# Editing a nanobody against a phage T4 protein

A helical glycine leaves a gap among bulkier side chains at this site on the target, the uncharacterized 14.6 kDa protein of the mobD-ri intergenic region of phage T4.

Target sequence: MKFSDFSQSGKPSKADEYLGLLMAAQAYFHSAHFETKSYARHKAYDFIFSELPDLIDKFGEQYLGYSGRKYTPSIPDASKLPTDTIKMIDRILDQSNSIYKEMPPAIQSTIDDITGMFYQSKYLLSLE

Starting nanobody: EVQLVESGGGVVQPGRSLRLSCAASGFTFRVFFMHWVRQAPGKGLEWIGNIPYKGSAHYNPSLKSLVTISRDDSTNTLYLQMNSLRAEDTAIYYCARALPGPPVTTVEGLVYWGKGTLVTVSS

All structures and outcomes here come from computation, not from experiment. Each trial edits the best design so far, called the parent. Numbering is sequential along each chain and follows no antibody scheme.

## Trial 1: V31Y and H58N

Can V31Y with H58N be regarded as beneficial? Yes, predicted binding improves greatly, and this becomes the parent. In CDR1, Tyr31 keeps valine's contacts with target Phe47, Asp113, Gly116 and Met117, reaches Leu55 and hydrogen-bonds to Glu51. In CDR2, Asn58 gives up histidine's contact with target Tyr123. The ring's longer reach plausibly drives the gain, though this trial cannot separate the edits.

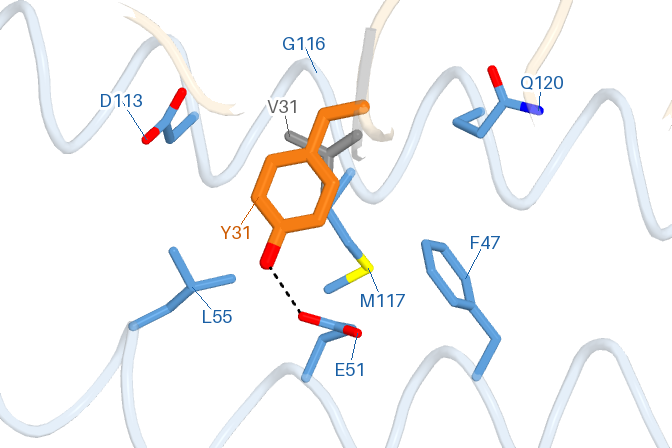
V31Y, old side chain gray and new orange, with target Phe47, Glu51, Leu55 and their neighbours in blue. Here and below, any dashes link polar atoms that lie close in one sampled model; the discussion ignores those that don't recur across predictions.

## Trial 2: S56V and G101L

Would skipping S56V with G101L mean missing a better binder? No, modelled binding declines sharply. Before and after, binder positions 56 and 101 only graze target Tyr123 and Tyr119, respectively. The added bulk buys no packing, while binder Tyr31 and Phe32 both lose target Gly116.

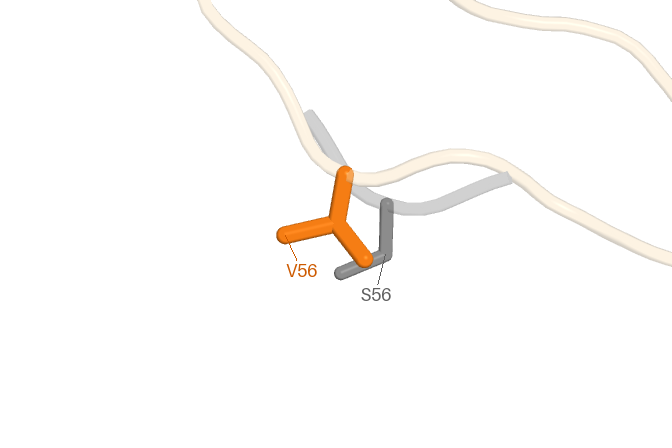
S56V, with no target residue near enough to draw.

## Trial 3: T28H

Does T28H tend to improve or spoil binding? It is predicted to spoil it. Binder His28 keeps threonine's hydrogen bonding to target Asp113 and also rests against it, so the contacts do not explain the decline.

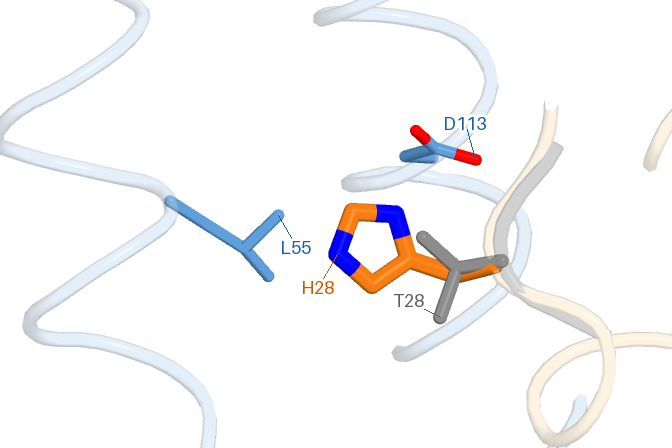
T28H beside target Leu55 and Asp113.

## Trial 4: F32H and P102Y

Does binding get worse or better with F32H and P102Y? Far worse, by prediction. In the parent, Phe32 covers target Gly116 and Pro102 meets target Tyr119. The variant cannot be placed reliably, and neither edit can be blamed alone.

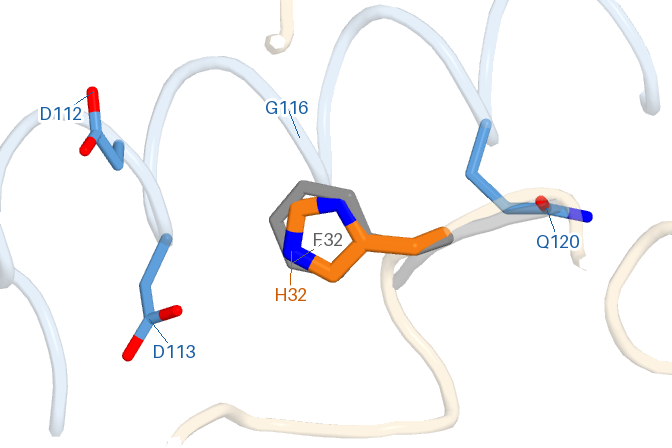
F32H with target Asp112, Asp113, Gly116 and Gln120.

## Trial 5: F32R and Y53F

Are F32R and Y53F beneficial together? No, they are computed to be highly detrimental. Binder Arg32 trades contact with target Gly116 for a salt bridge to Asp113 and a hydrogen bond to Asp112's backbone. Binder Phe53 keeps target Phe47 but stops packing against Gln120. The new polar bonds apparently cannot repay the lost packing.

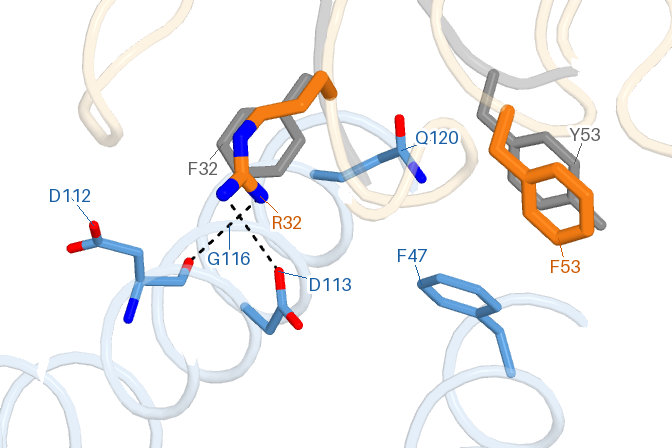
Y53F and F32R among target Phe47, Asp112, Asp113, Gly116 and Gln120.

## Trial 6: G101V

Would leaving out G101V forfeit a better binder? No, predicted binding falls steeply. In CDR3, Val101 merely brushes target Tyr119, as glycine does, and binder Tyr31 loses target Gly116. Together with the leucine variant, this suggests that the loop needs glycine's small size or backbone freedom.

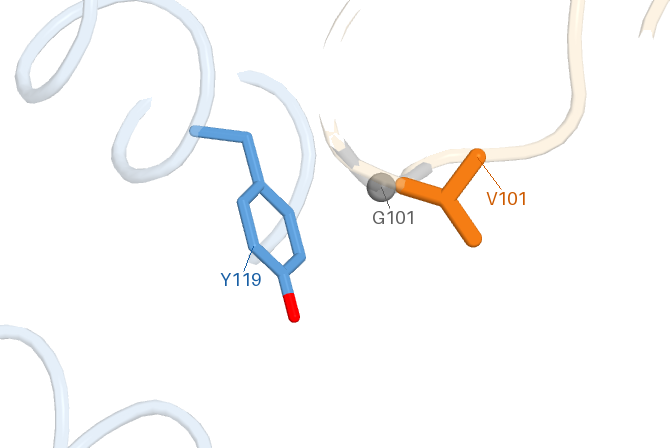
G101V beside target Tyr119.

## Trial 7: F33I

Is F33I likely to improve or spoil binding? It is expected to spoil it badly. Binder Phe33 lies against target Tyr123, whereas isoleucine only skims Gln120. A new hydrogen bond from binder Asn58 to that tyrosine seems a poor replacement for contact between aromatic rings.

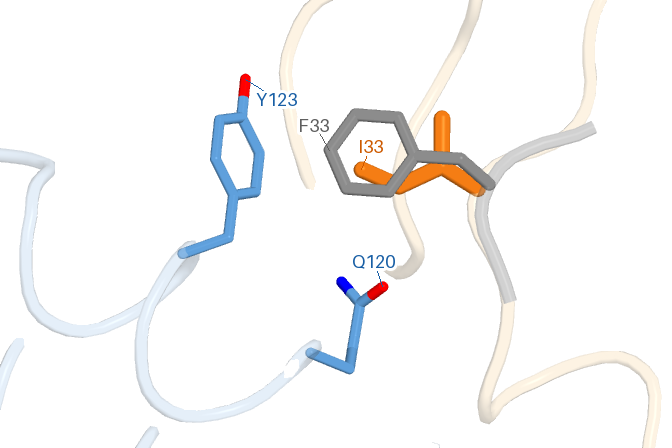
F33I with target Gln120 and Tyr123.

## Trial 8: N58H

Is binding worse or better with N58H? Better, the prediction says, and the edit joins the parent. Asparagine has no lasting contact, while the restored histidine leans on target Tyr123, probably helped by its flat ring. Only V31Y now differs from the start, which credits it with the first trial's gain.

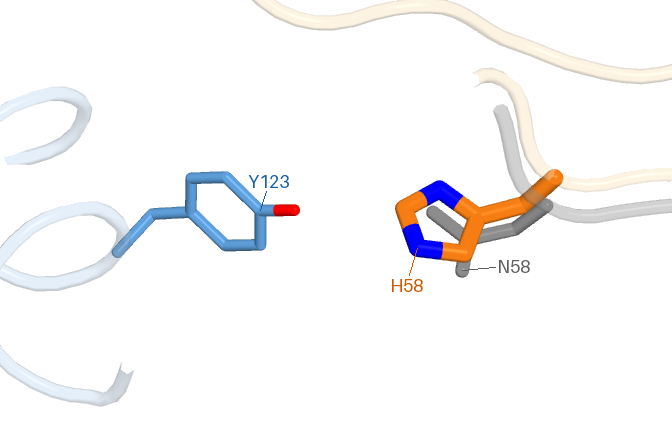
N58H beside target Tyr123.

## Trial 9: F27R and Y53W

Can F27R with Y53W be counted as beneficial? No, the pair weakens modelled binding. Binder Arg27 gains packing against target Leu55 and Asp113 but brings its positive charge near Lys58. Binder Trp53 keeps target Phe47 yet stops packing against Gln120, and binder Thr28 loses its hydrogen bonds. Either repulsion or bulk could be responsible.

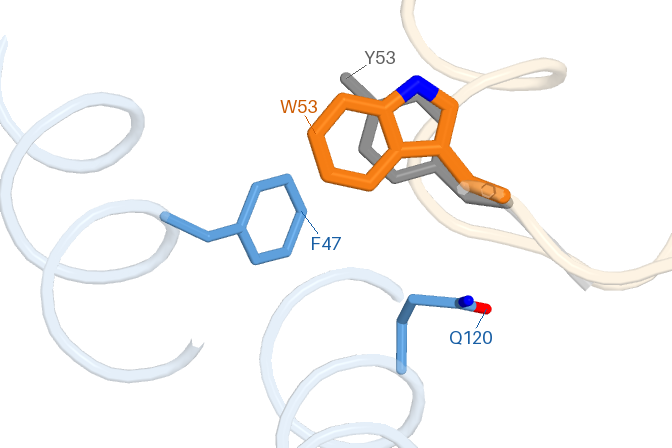
Y53W with target Phe47 and Gln120.

## Trial 10: T106G

Would passing over T106G mean missing a better binder? No, predicted binding is about the same, and the parent stays. Neither residue at this CDR3 position holds on to the target, which probably explains the indifference.

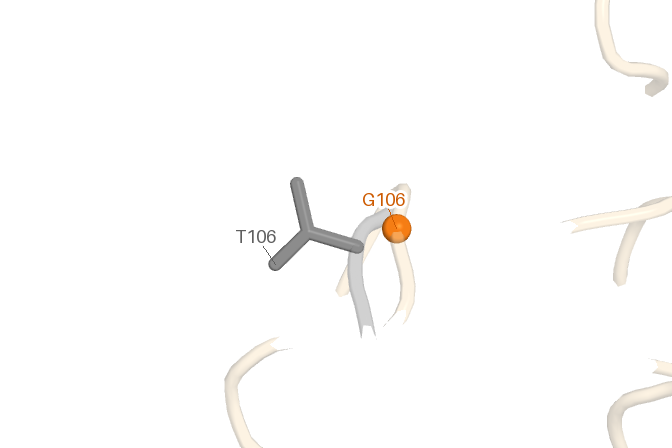
T106G, with no target residue within drawing range.

## Trial 11: Y53F

Does Y53F alone improve or spoil binding? It seems to do neither in the prediction, so tyrosine stays. Both rings meet target Phe47 and Gln120, suggesting that the hydroxyl is dispensable, although binder His58 slips off target Tyr123. F32R therefore looks the likelier cause of the decline in trial 5.

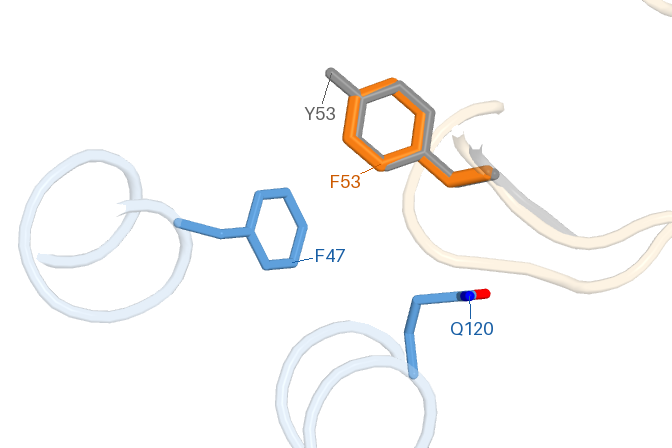
Y53F beside target Phe47 and Gln120.

## Trial 12: T28R and F33M

Do T28R and F33M make binding worse or better? Much worse, as modelled. Binder Arg28 forms salt bridges with target Asp54 and Asp113 but sits near the like-charged Lys58. Binder positions 33 and 58 both lose target Tyr123. That echoes F33I, though either edit may contribute.

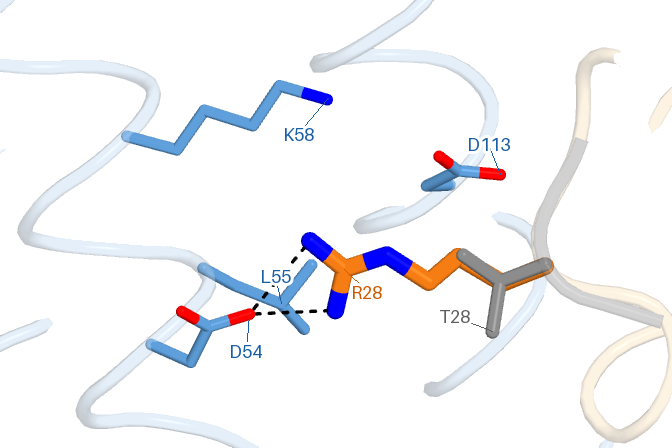
T28R among target Asp54, Leu55, Lys58 and Asp113.

## Trial 13: Y31F and G55A

Is Y31F with G55A beneficial? Yes, predicted binding improves slightly, and both edits are carried forward. Binder Phe31 loses the hydrogen bond to target Glu51 and the contact with Gly116, but keeps its other packing and gains a backbone hydrogen bond to Gln120. In CDR2, Ala55 newly grazes target Tyr123, Leu124 and Leu127. Neither edit can claim the gain alone.

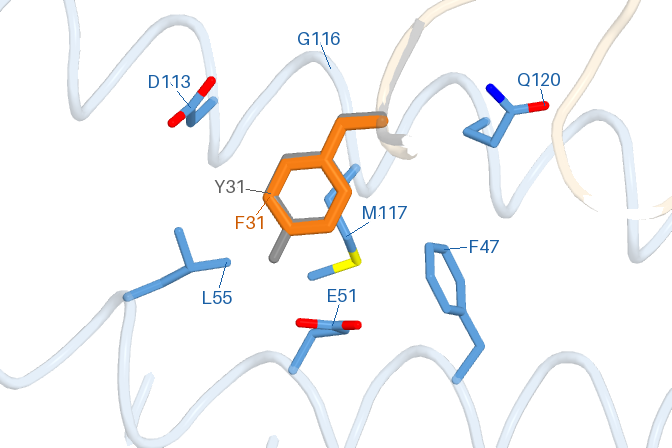
Y31F with target residues including Phe47, Glu51, Gly116 and Gln120.

## Trial 14: A55W

Would omitting A55W forfeit a better binder? No, computed binding declines. Tryptophan reaches target Ala40 and Leu124, but binder Pro52 leaves target Tyr123, and binder Tyr53 stops packing against target Gln120. The large ring may be displacing its own loop.

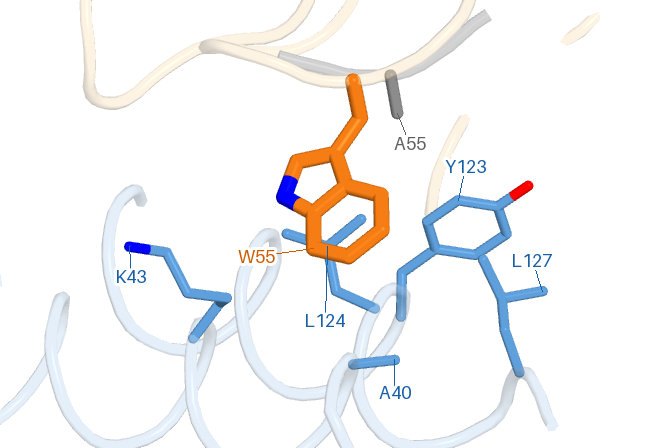
A55W among target Ala40, Lys43, Tyr123, Leu124 and Leu127.

## Trial 15: F31Y and Y53F

Do F31Y and Y53F tend to improve or spoil binding? Neither, by prediction, so the parent stands. Binder Tyr31 regains the hydrogen bond to target Glu51, while both edited positions lose backbone bonds to target Gln120. The rings keep their packing, which seems to matter more than their hydroxyls.

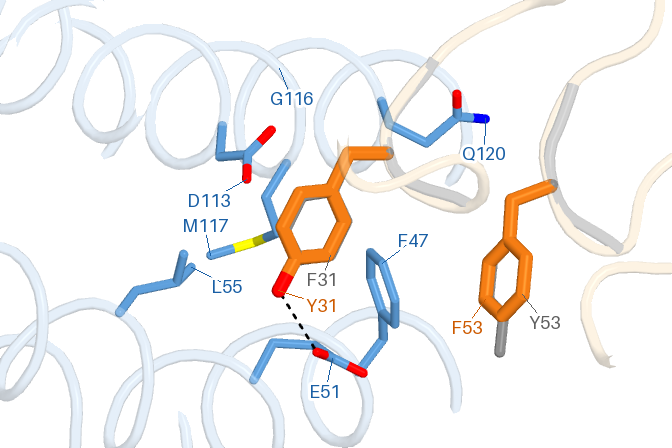
F31Y and Y53F with target residues including Phe47, Glu51 and Gln120.

## Trial 16: F27K and Y53L

Does binding get worse or better with F27K and Y53L? It is predicted to get far worse. The parent's Phe27 hardly reaches target Asp113, while its Tyr53 engages target Phe47 and Gln120. No dependable arrangement emerges for the variant, so contacts cannot distinguish added charge from lost rings as the cause.

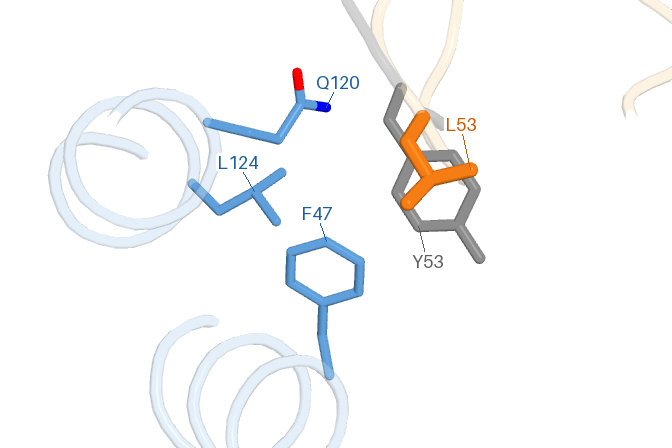
Y53L with target Phe47, Gln120 and Leu124.

## Trial 17: F31N and H58W

Can F31N with H58W be considered beneficial? No, expected binding drops greatly, and the complex has no trustworthy placement. Small, polar asparagine probably cannot replace binder Phe31 against target Phe47, Leu55 and Met117, but tryptophan might also fit poorly against target Tyr123.

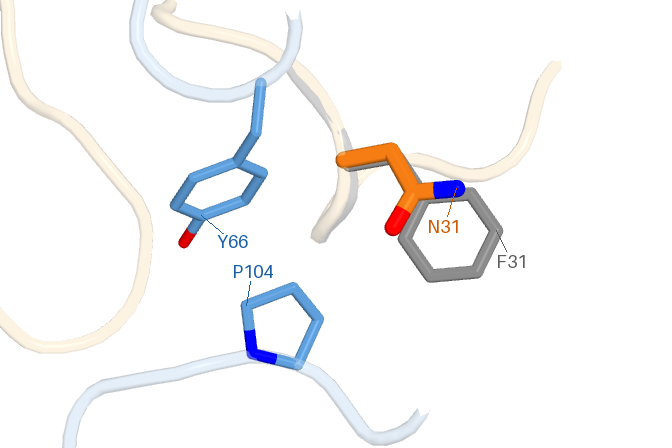
F31N, with the old binder overlaid on the new pose, near target Tyr66 and Pro104.

## Trial 18: F31Y and T106G

Would skipping F31Y with T106G mean missing a better binder? No, modelled binding is about the same, and the parent remains. Binder Tyr31 again swaps a backbone bond to target Gln120 for a hydrogen bond to Glu51, while binder Gly106 makes no lasting contact.

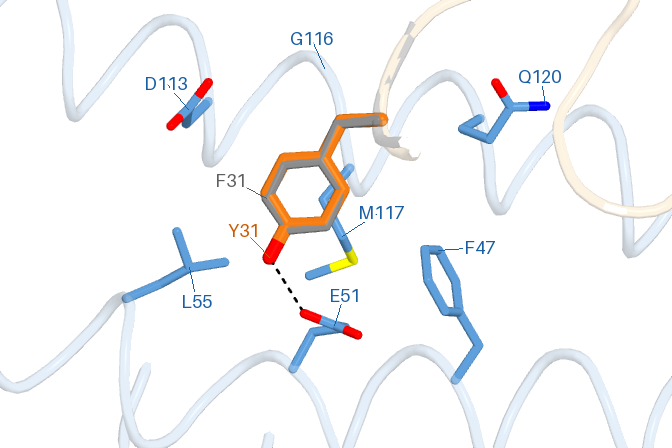
F31Y with target residues including Glu51, Met117 and Gln120.

## What this target wants

The best design comes from trial 13 and carries V31F and G55A relative to the start: EVQLVESGGGVVQPGRSLRLSCAASGFTFRFFFMHWVRQAPGKGLEWIGNIPYKASAHYNPSLKSLVTISRDDSTNTLYLQMNSLRAEDTAIYYCARALPGPPVTTVEGLVYWGKGTLVTVSS

Its interface is confidently modelled, and it is predicted to bind far better than the starting nanobody.

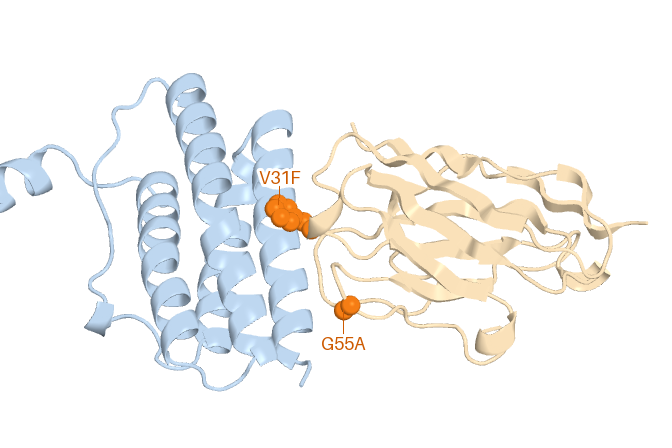
The final complex, target pale blue and binder pale orange, with the V31F and G55A side chains as orange spheres.

The predictions favor phenylalanine or tyrosine at binder position 31, against target Phe47, Leu55 and Met117, and at binder position 53, against target Phe47 and Gln120. They favor surrounding target Tyr123 with binder Phe33, Pro52 and His58, and covering target Gly116 with binder Phe32. Binder Thr28 and Arg30 supply polar links to target Asp113 and Glu51, while binder Pro100 and Pro102 rest on target Asp112, Thr115 and Tyr119.

Small residues are preferred at binder positions 55 and 101. The predictions disfavor bulk there, histidine at 28 and loss of the ring at 33. Every variant adding arginine or lysine to CDR1 also fares worse, even with new salt bridges, though each carries a second edit.